An aspartate on a helix, flanked by hydrophobic side chains, marks the binding site on this target, a DUF7079 domain-containing protein from Pseudomonadota. The binder is a nanobody (VHH). Every structure here is predicted, and each effect on binding is judged from the computed interface, not measured.

Target sequence: MGGQLDQRELWLALSYLFVDNEVDYVQIAAVAKSYSMVDVEDALFKMVAPVCIFNFFVSVPPIWFCFDREQLFSDIDSLIEKRAKQGPLGKCFTAVGERVLRFLGSDDWAELKAEIERANQKWG

Starting nanobody: QLQLVESGGGLVQAGGSMRLSCAASRNISNSIVGWHRQAPGKQRELVAKILLFSTTYADSVKGRFTISRDNTKNTVYLQMNSLKVEDTAVYYCAASLFFSNYLYWGQGTQVTVSS

Predicted structure:
Amino acid sequence: MGGQLDQRELWLALSYLFVDNEVDYVQIAAVAKSYSMVDVEDALFKMVAPVCIFNFFVSVPPIWFCFDREQLFSDIDSLIEKRAKQGPLGKCFTAVGERVLRFLGSDDWAELKAEIERANQKWG
Amino acid sequence: QLQLVESGGGLVQAGGSMRLSCAASRNISNSIVGWHRQAPGKQRELVAKILLFSTTYADSVKGRFTISRDNTKNTVYLQMNSLKVEDTAVYYCAASLFFSNYLYWGQGTQVTVSS
Repeated sequence: MGGQLDQRELWLALSYLFVDNEVDYVQIAAVAKSYSMVDVEDALFKMVAPVCIFNFFVSVPPIWFCFDREQLFSDIDSLIEKRAKQGPLGKCFTAVGERVLRFLGSDDWAELKAEIERANQKWG
Repeated sequence: QLQLVESGGGLVQAGGSMRLSCAASRNISNSIVGWHRQAPGKQRELVAKILLFSTTYADSVKGRFTISRDNTKNTVYLQMNSLKVEDTAVYYCAASLFFSNYLYWGQGTQVTVSS
């Protein structure tokens, strides 16, 4: 792990949790193992899930584009920009929303976390 | 990795009651869990689903069927009352984790309602 880790590559890998196919946790963990567990969890619940879940629940039928790297990065950049303009009430709603996502996505996270731990044990 | 096993199906007379069970191989307390059914020659249809304490029912079973969950047993139930011949079908349990649309399906259990 020389050079600087690419946060956007972590976002892209995490977006593969939000697919219509069976999730390939091994593939996601292969990328995520290079980041700290805290950074992976924060990237998932603060950045990737809010973007991917919103598109999923708004569309009927859902149009699933979370793995399109350019759209994903654009959506996350927009989210960051919107959050930078939030007042105290907006920040409160953002914090509540994150907590709800962490609760509802806890089993999804547990599956990925276990796989990241397995991947790290192979090299340890 | 999520495995679902249905039980409780069988033969019942019209007007009777039956309770189906769906046992999960792991914790499903935050999962979306549903019962679907497929009658001969028809497409599979959603009957009921539950997420946390929120439940949804097909119009054809509303008031007669109740979905519930026992998180201590990782099991979801479908209580079916006032059964009609039209309720005859294979009943399938399905569940997804919260982030993915991928449904894990059980093998199904046959419910036959005789007149």

Numbering runs sequentially along each chain, without an antibody scheme. The aspartate is target D108, which hydrogen-bonds to the backbone of binder F98 and F99 in CDR3, while CDR1 and CDR2 meet the target around L104. Each mutant is made from the baseline, the best design so far. Edited residues always belong to the binder.

## Mutant 1: position 97

L97->P replaces a CDR3 leucine that rests against target D107 and D108. The mutant ranks lower than the start. It has no reliably predicted pose, perhaps because proline constrains the backbone just ahead of the residues that bond to target D108.

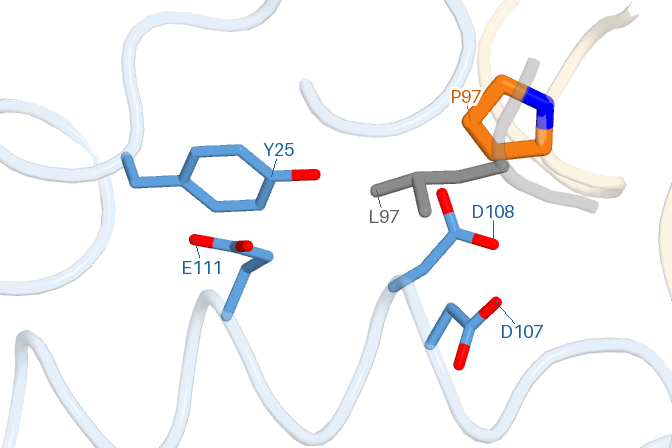
Close-up of L97->P, with the old side chain gray, the new one orange, and target Y25, D107, D108 and E111 blue. Each close-up shows one of several predicted models, with close polar atoms joined by dashes; the description keeps to bonds found in a majority of the models.

## Mutant 2: position 100

S100->F removes a serine that hydrogen-bonds to the backbone of target V19. By the model, binding becomes less likely. No dependable complex emerges; a phenyl ring lacks the hydroxyl and may be too large here.

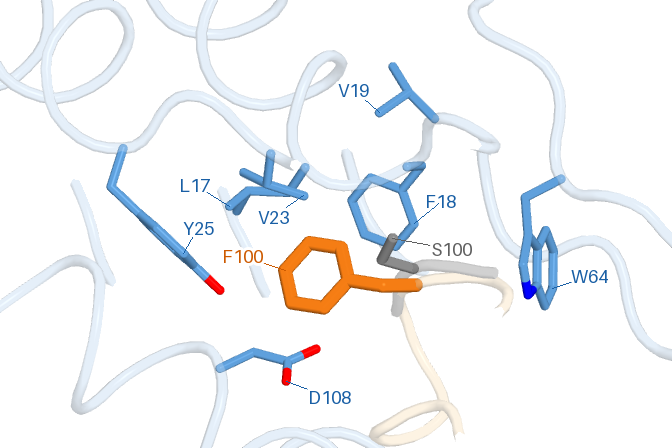
S100->F beside target V19, V23 and D108.

## Mutant 3: position 101

N101->Q lengthens an amide side chain by one carbon. The asparagine touches and hydrogen-bonds to target D20, and its backbone pairs with that of target V19. This mutant ranks higher and becomes the baseline.

Glutamine keeps the backbone pairing but leaves D20 to lie against target P61 and W64 and bond to the backbone of P62. Binder S100 also gains a backbone bond to target D108. The added reach probably lets CDR3 engage this proline-rich loop.

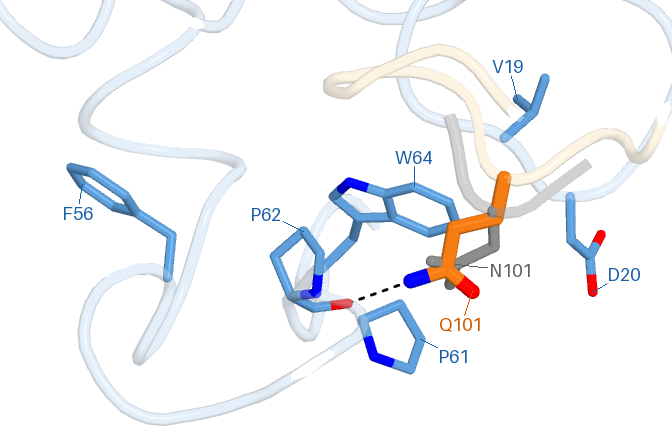
N101->Q among target D20, P61, P62 and W64.

## Mutant 4: position 102

Y102->G strips away a ring that lies against target N21 and E22. The model finds binding far less likely and cannot place the nanobody with confidence. Lost packing and a more flexible CDR3 could both contribute.

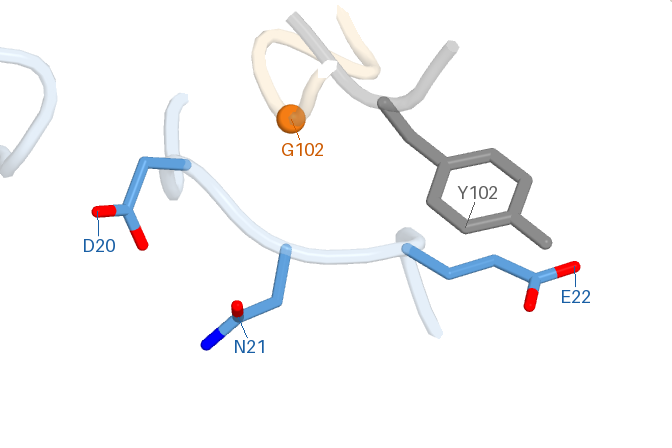
Y102->G near target D20, N21 and E22.

## Mutant 5: position 30

N30->Y alters a CDR1 asparagine that touches target F103 and L104 and hydrogen-bonds to their backbones and to S106. The result ranks lower. Tyrosine preserves the packing but makes none of those bonds, and binder Q101 loses contact with target P61. A compact polar group seems better suited to this stretch of helix.

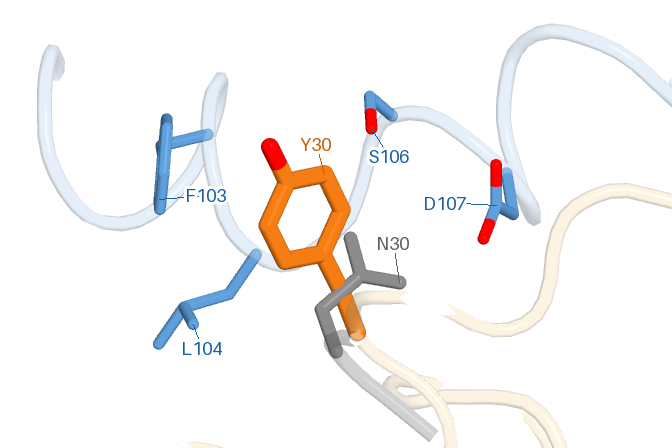
N30->Y with target F103, L104 and S106.

## Mutant 6: positions 54, 97 and 101

S54->L, L97->P and Q101->N come together. The serine only grazes target V60, the leucine meets target D107 and D108, and the glutamine engages target V19, P61, P62 and W64. The combination ranks far lower, with no trustworthy pose. Both CDR3 replacements have already compared poorly, so they plausibly contribute; the effect of S54->L cannot be separated.

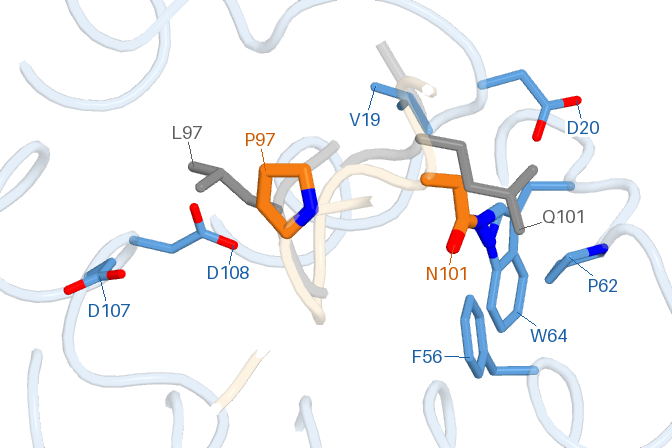
Q101->N and L97->P with target V19, W64, D107 and D108.

## Mutant 7: positions 55, 56 and 99

T55->V and T56->E change CDR2 residues with no consistent target contact. F99->I replaces a ring that touches target F18, L44, F45, A49, G105 and D108. The mutant is more likely to bind, by the model, and all three edits enter the baseline.

Isoleucine sits against target L17, F18 and D108, retaining the backbone bonds to W64 and D108. Binder E56 now touches target V60 and bonds to its backbone, binder F98 gains contact with target L101, and binder V55 still has no steady partner. The gain may come from the CDR2 attachment, an easier fit at position 99, or both.

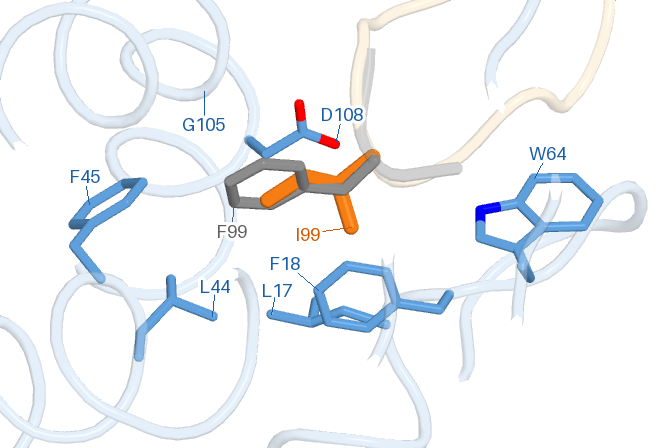
F99->I among target L17, F18, L44, F45 and D108.

## Mutant 8: positions 30, 56 and 97

The edits are N30->H, E56->L and L97->F. The asparagine bonds to target S106, D107 and the F103 backbone, the glutamate bonds to the target V60 backbone, and the leucine contacts target D107 and D108. Together the edits rank lower.

Phenylalanine adds contact with target E111, and binder R26 gains a salt bridge to target D107. However, histidine loses the F103 bond and the new leucine scarcely reaches V60. The lost hydrogen bonds may outweigh the gains, though no single edit can be blamed.

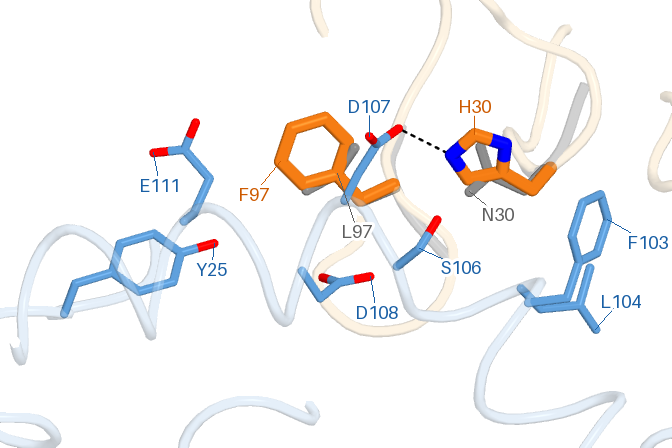
N30->H and L97->F with target F103, D107, D108 and E111.

## Mutant 9: positions 52, 98 and 102

L52->V, F98->L and Y102->A each shrink a side chain. The leucine touches target L104, the phenylalanine nestles among target I53, F56, P62, L101 and L104, and the tyrosine covers target N21 and E22. Predicted binding is far less likely, and the pose is uncertain. Removing so much packing surface at once is a plausible cause.

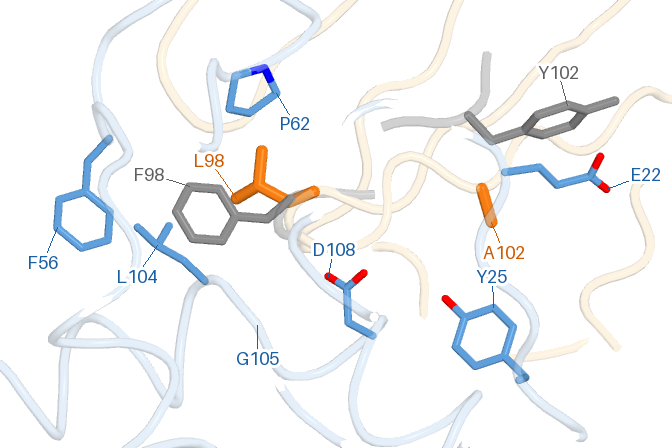
F98->L and Y102->A with target E22, F56, P62 and L104.

## Mutant 10: position 101

Q101->N, now alone, shortens the glutamine lying against target P61 and W64. It ranks far below the baseline. Asparagine keeps the backbone pairing with target V19 and still touches W64, but trades P61 for D20. As in mutant 3, reaching the proline-rich loop appears to matter.

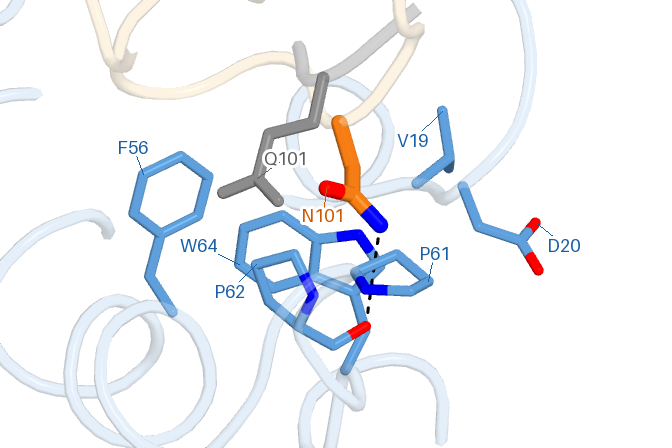
Q101->N among target V19, D20, P61 and W64.

## Mutant 11: position 97

L97->G deletes the side chain resting on target D107 and D108. By the model, this mutant is much less likely to bind. Glycine hardly contacts D108, binder Q101 loses its backbone bond to target V19, and binder Y102 leaves target N21. Some contacts form elsewhere, but the losses suggest that leucine helps hold CDR3 in position.

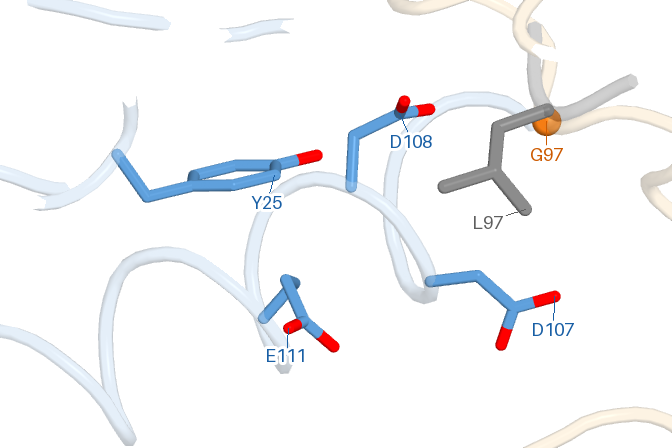
L97->G beside target Y25, D107 and D108.

## Mutant 12: positions 30, 51 and 100

N30->V, L51->W and S100->H replace, respectively, a hydrogen-bond partner of target F103, S106 and D107, a leucine against target V60, and a serine whose backbone bonds to target D108. The mutant ranks far lower and yields no credible pose. Lost polar bonds or crowding by the larger rings could be responsible.

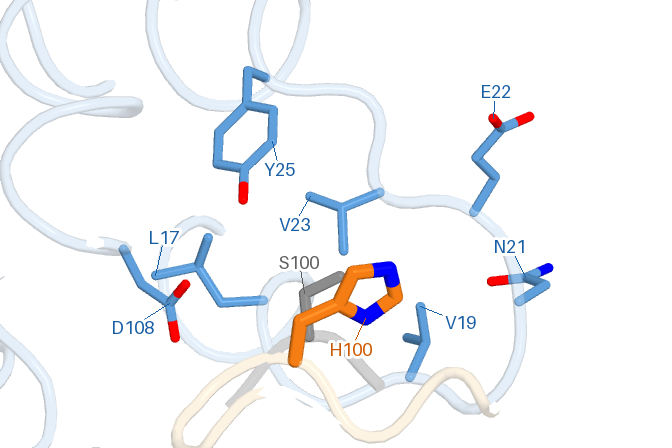
S100->H near target V19, V23, Y25 and D108.

## Mutant 13: position 31

S31->F puts a ring at a CDR1 position with no lasting target contact. The model rates binding as more likely, and the edit joins the baseline.

The ring lies against target D107, which also gains a salt bridge from binder R26. Binder F98 reaches target W64, and binder S100 adds a hydrogen bond to target D108. In exchange, binder N30 and Q101 lose their bonds to the backbones of target F103 and V19, and binder Y102 leaves target N21. The ring may settle the nanobody more closely around the two aspartates.

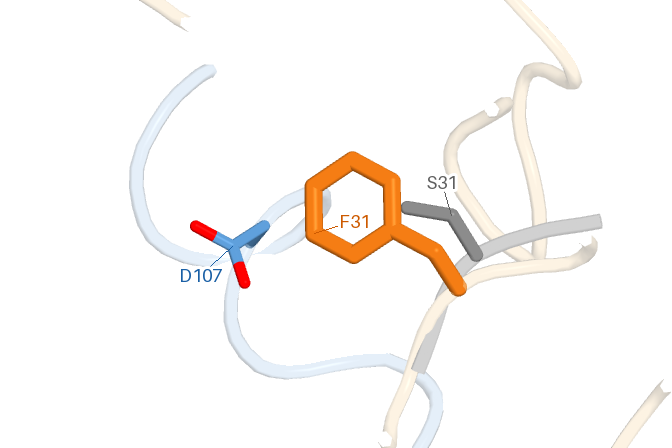
S31->F beside target D107.

## Mutant 14: positions 51, 55 and 98

L51->V, V55->M and F98->R are combined. The leucine touches target V60 and P62, the valine brushes target V60, and the phenylalanine fills the pocket of target I53, F56, P62, W64, L101 and L104. The ranking drops steeply, and no reliable complex is predicted. Burying a charge in that hydrophobic pocket is a likely cost, although the CDR2 edits may contribute.

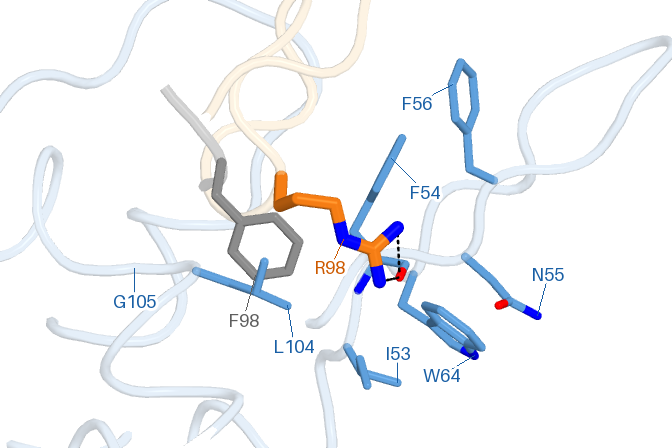
F98->R among target I53, F56, W64 and L104.

## Mutant 15: position 98

F98->Y adds a hydroxyl to the ring in that same pocket. The mutant ranks about level with the baseline, which keeps phenylalanine. Tyrosine bonds to the backbone of target F56, but its packing narrows to target I53, P62 and L104. Binder K49 loses its bond to target V60, and both it and binder Q101 leave target P61. The gain and the losses seem to cancel.

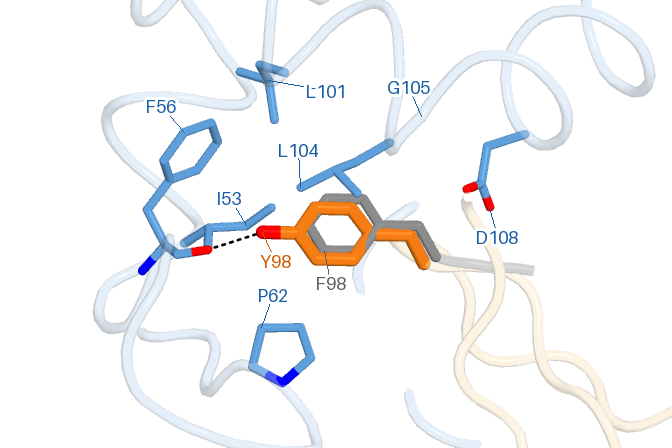
F98->Y among target I53, F56, P62 and L104.

## Mutant 16: position 99

I99->K introduces a charge where isoleucine contacts target L17, F18, G105 and D108. Binding is far less likely in the model, which settles on no clear pose. Despite the nearby aspartate, this side chain's surroundings are probably too nonpolar for lysine.

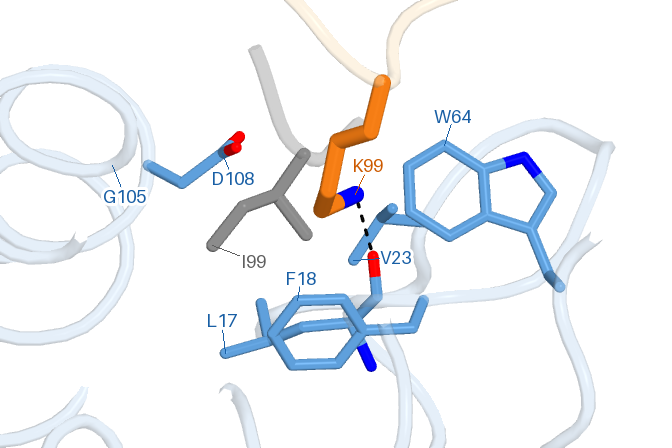
I99->K with target L17, F18, W64 and D108.

## Mutant 17: position 52

L52->V, this time alone, shortens the CDR2 leucine that meets target L104. It ranks far lower, with no dependable pose to explain so large an effect. Valine branches closer to the backbone and may fall short of its partner.

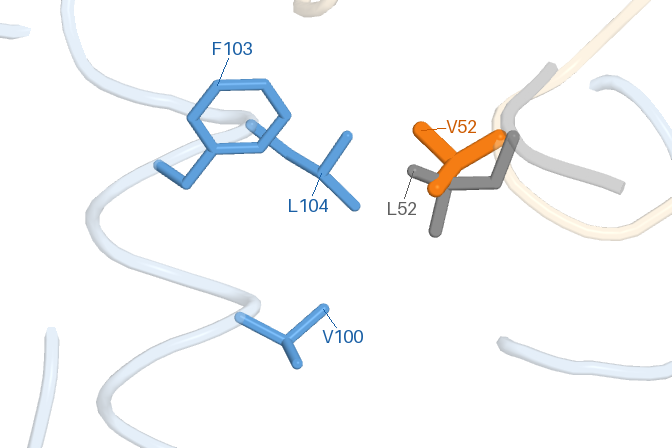
L52->V laid onto the baseline's pose, beside target V100, F103 and L104.

## Mutant 18: position 99

I99->V trims one carbon from the side chain touching target L17, F18, G105 and D108. The mutant ranks lower, so isoleucine stays. Valine keeps the backbone bonds and most of the packing but loses target G105, suggesting that it underfills the space.

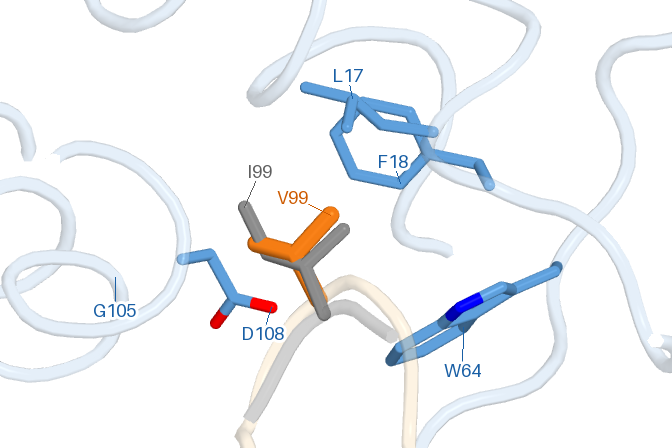
I99->V with target L17, F18, G105 and D108.

## The resulting design

Mutant 13 is the best overall and ranks far above the start. It carries S31->F, T55->V, T56->E, F99->I and N101->Q.

Final nanobody: QLQLVESGGGLVQAGGSMRLSCAASRNISNFIVGWHRQAPGKQRELVAKILLFSVEYADSVKGRFTISRDNTKNTVYLQMNSLKVEDTAVYYCAASLFISQYLYWGQGTQVTVSS

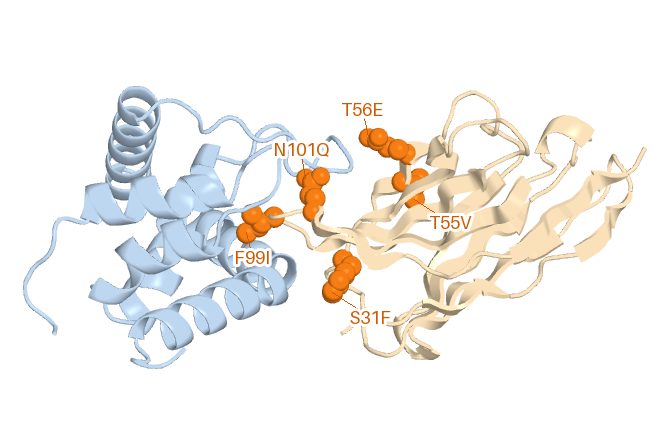
The final complex, with the target pale blue, the binder pale orange and side chains that differ from the start as orange spheres.

The predictions favor a CDR3 that offers the backbone of positions 98 to 100 to target D108 while its side chains fill the surrounding surface. That means leucine at 97, phenylalanine or tyrosine in the hydrophobic pocket at 98, and isoleucine at 99 against target L17 and F18. A small serine suits 100, and glutamine at 101 reaches target P61. Tyrosine is worth keeping at 102, although the final contacts do not explain why.

Around this core, the model prefers a hydrogen-bonding asparagine at binder position 30, phenylalanine at 31 against target D107, and leucine at 52 against target L104. Binder K49, L51 and E56 hold the target loop from V60 to P62, though none is tested alone. The predictions disfavor proline or glycine at 97, glycine at 102, bulky rings at 30 or 100, positive charge at 99 and probably 98, and even modest shortening at 52, 99 or 101.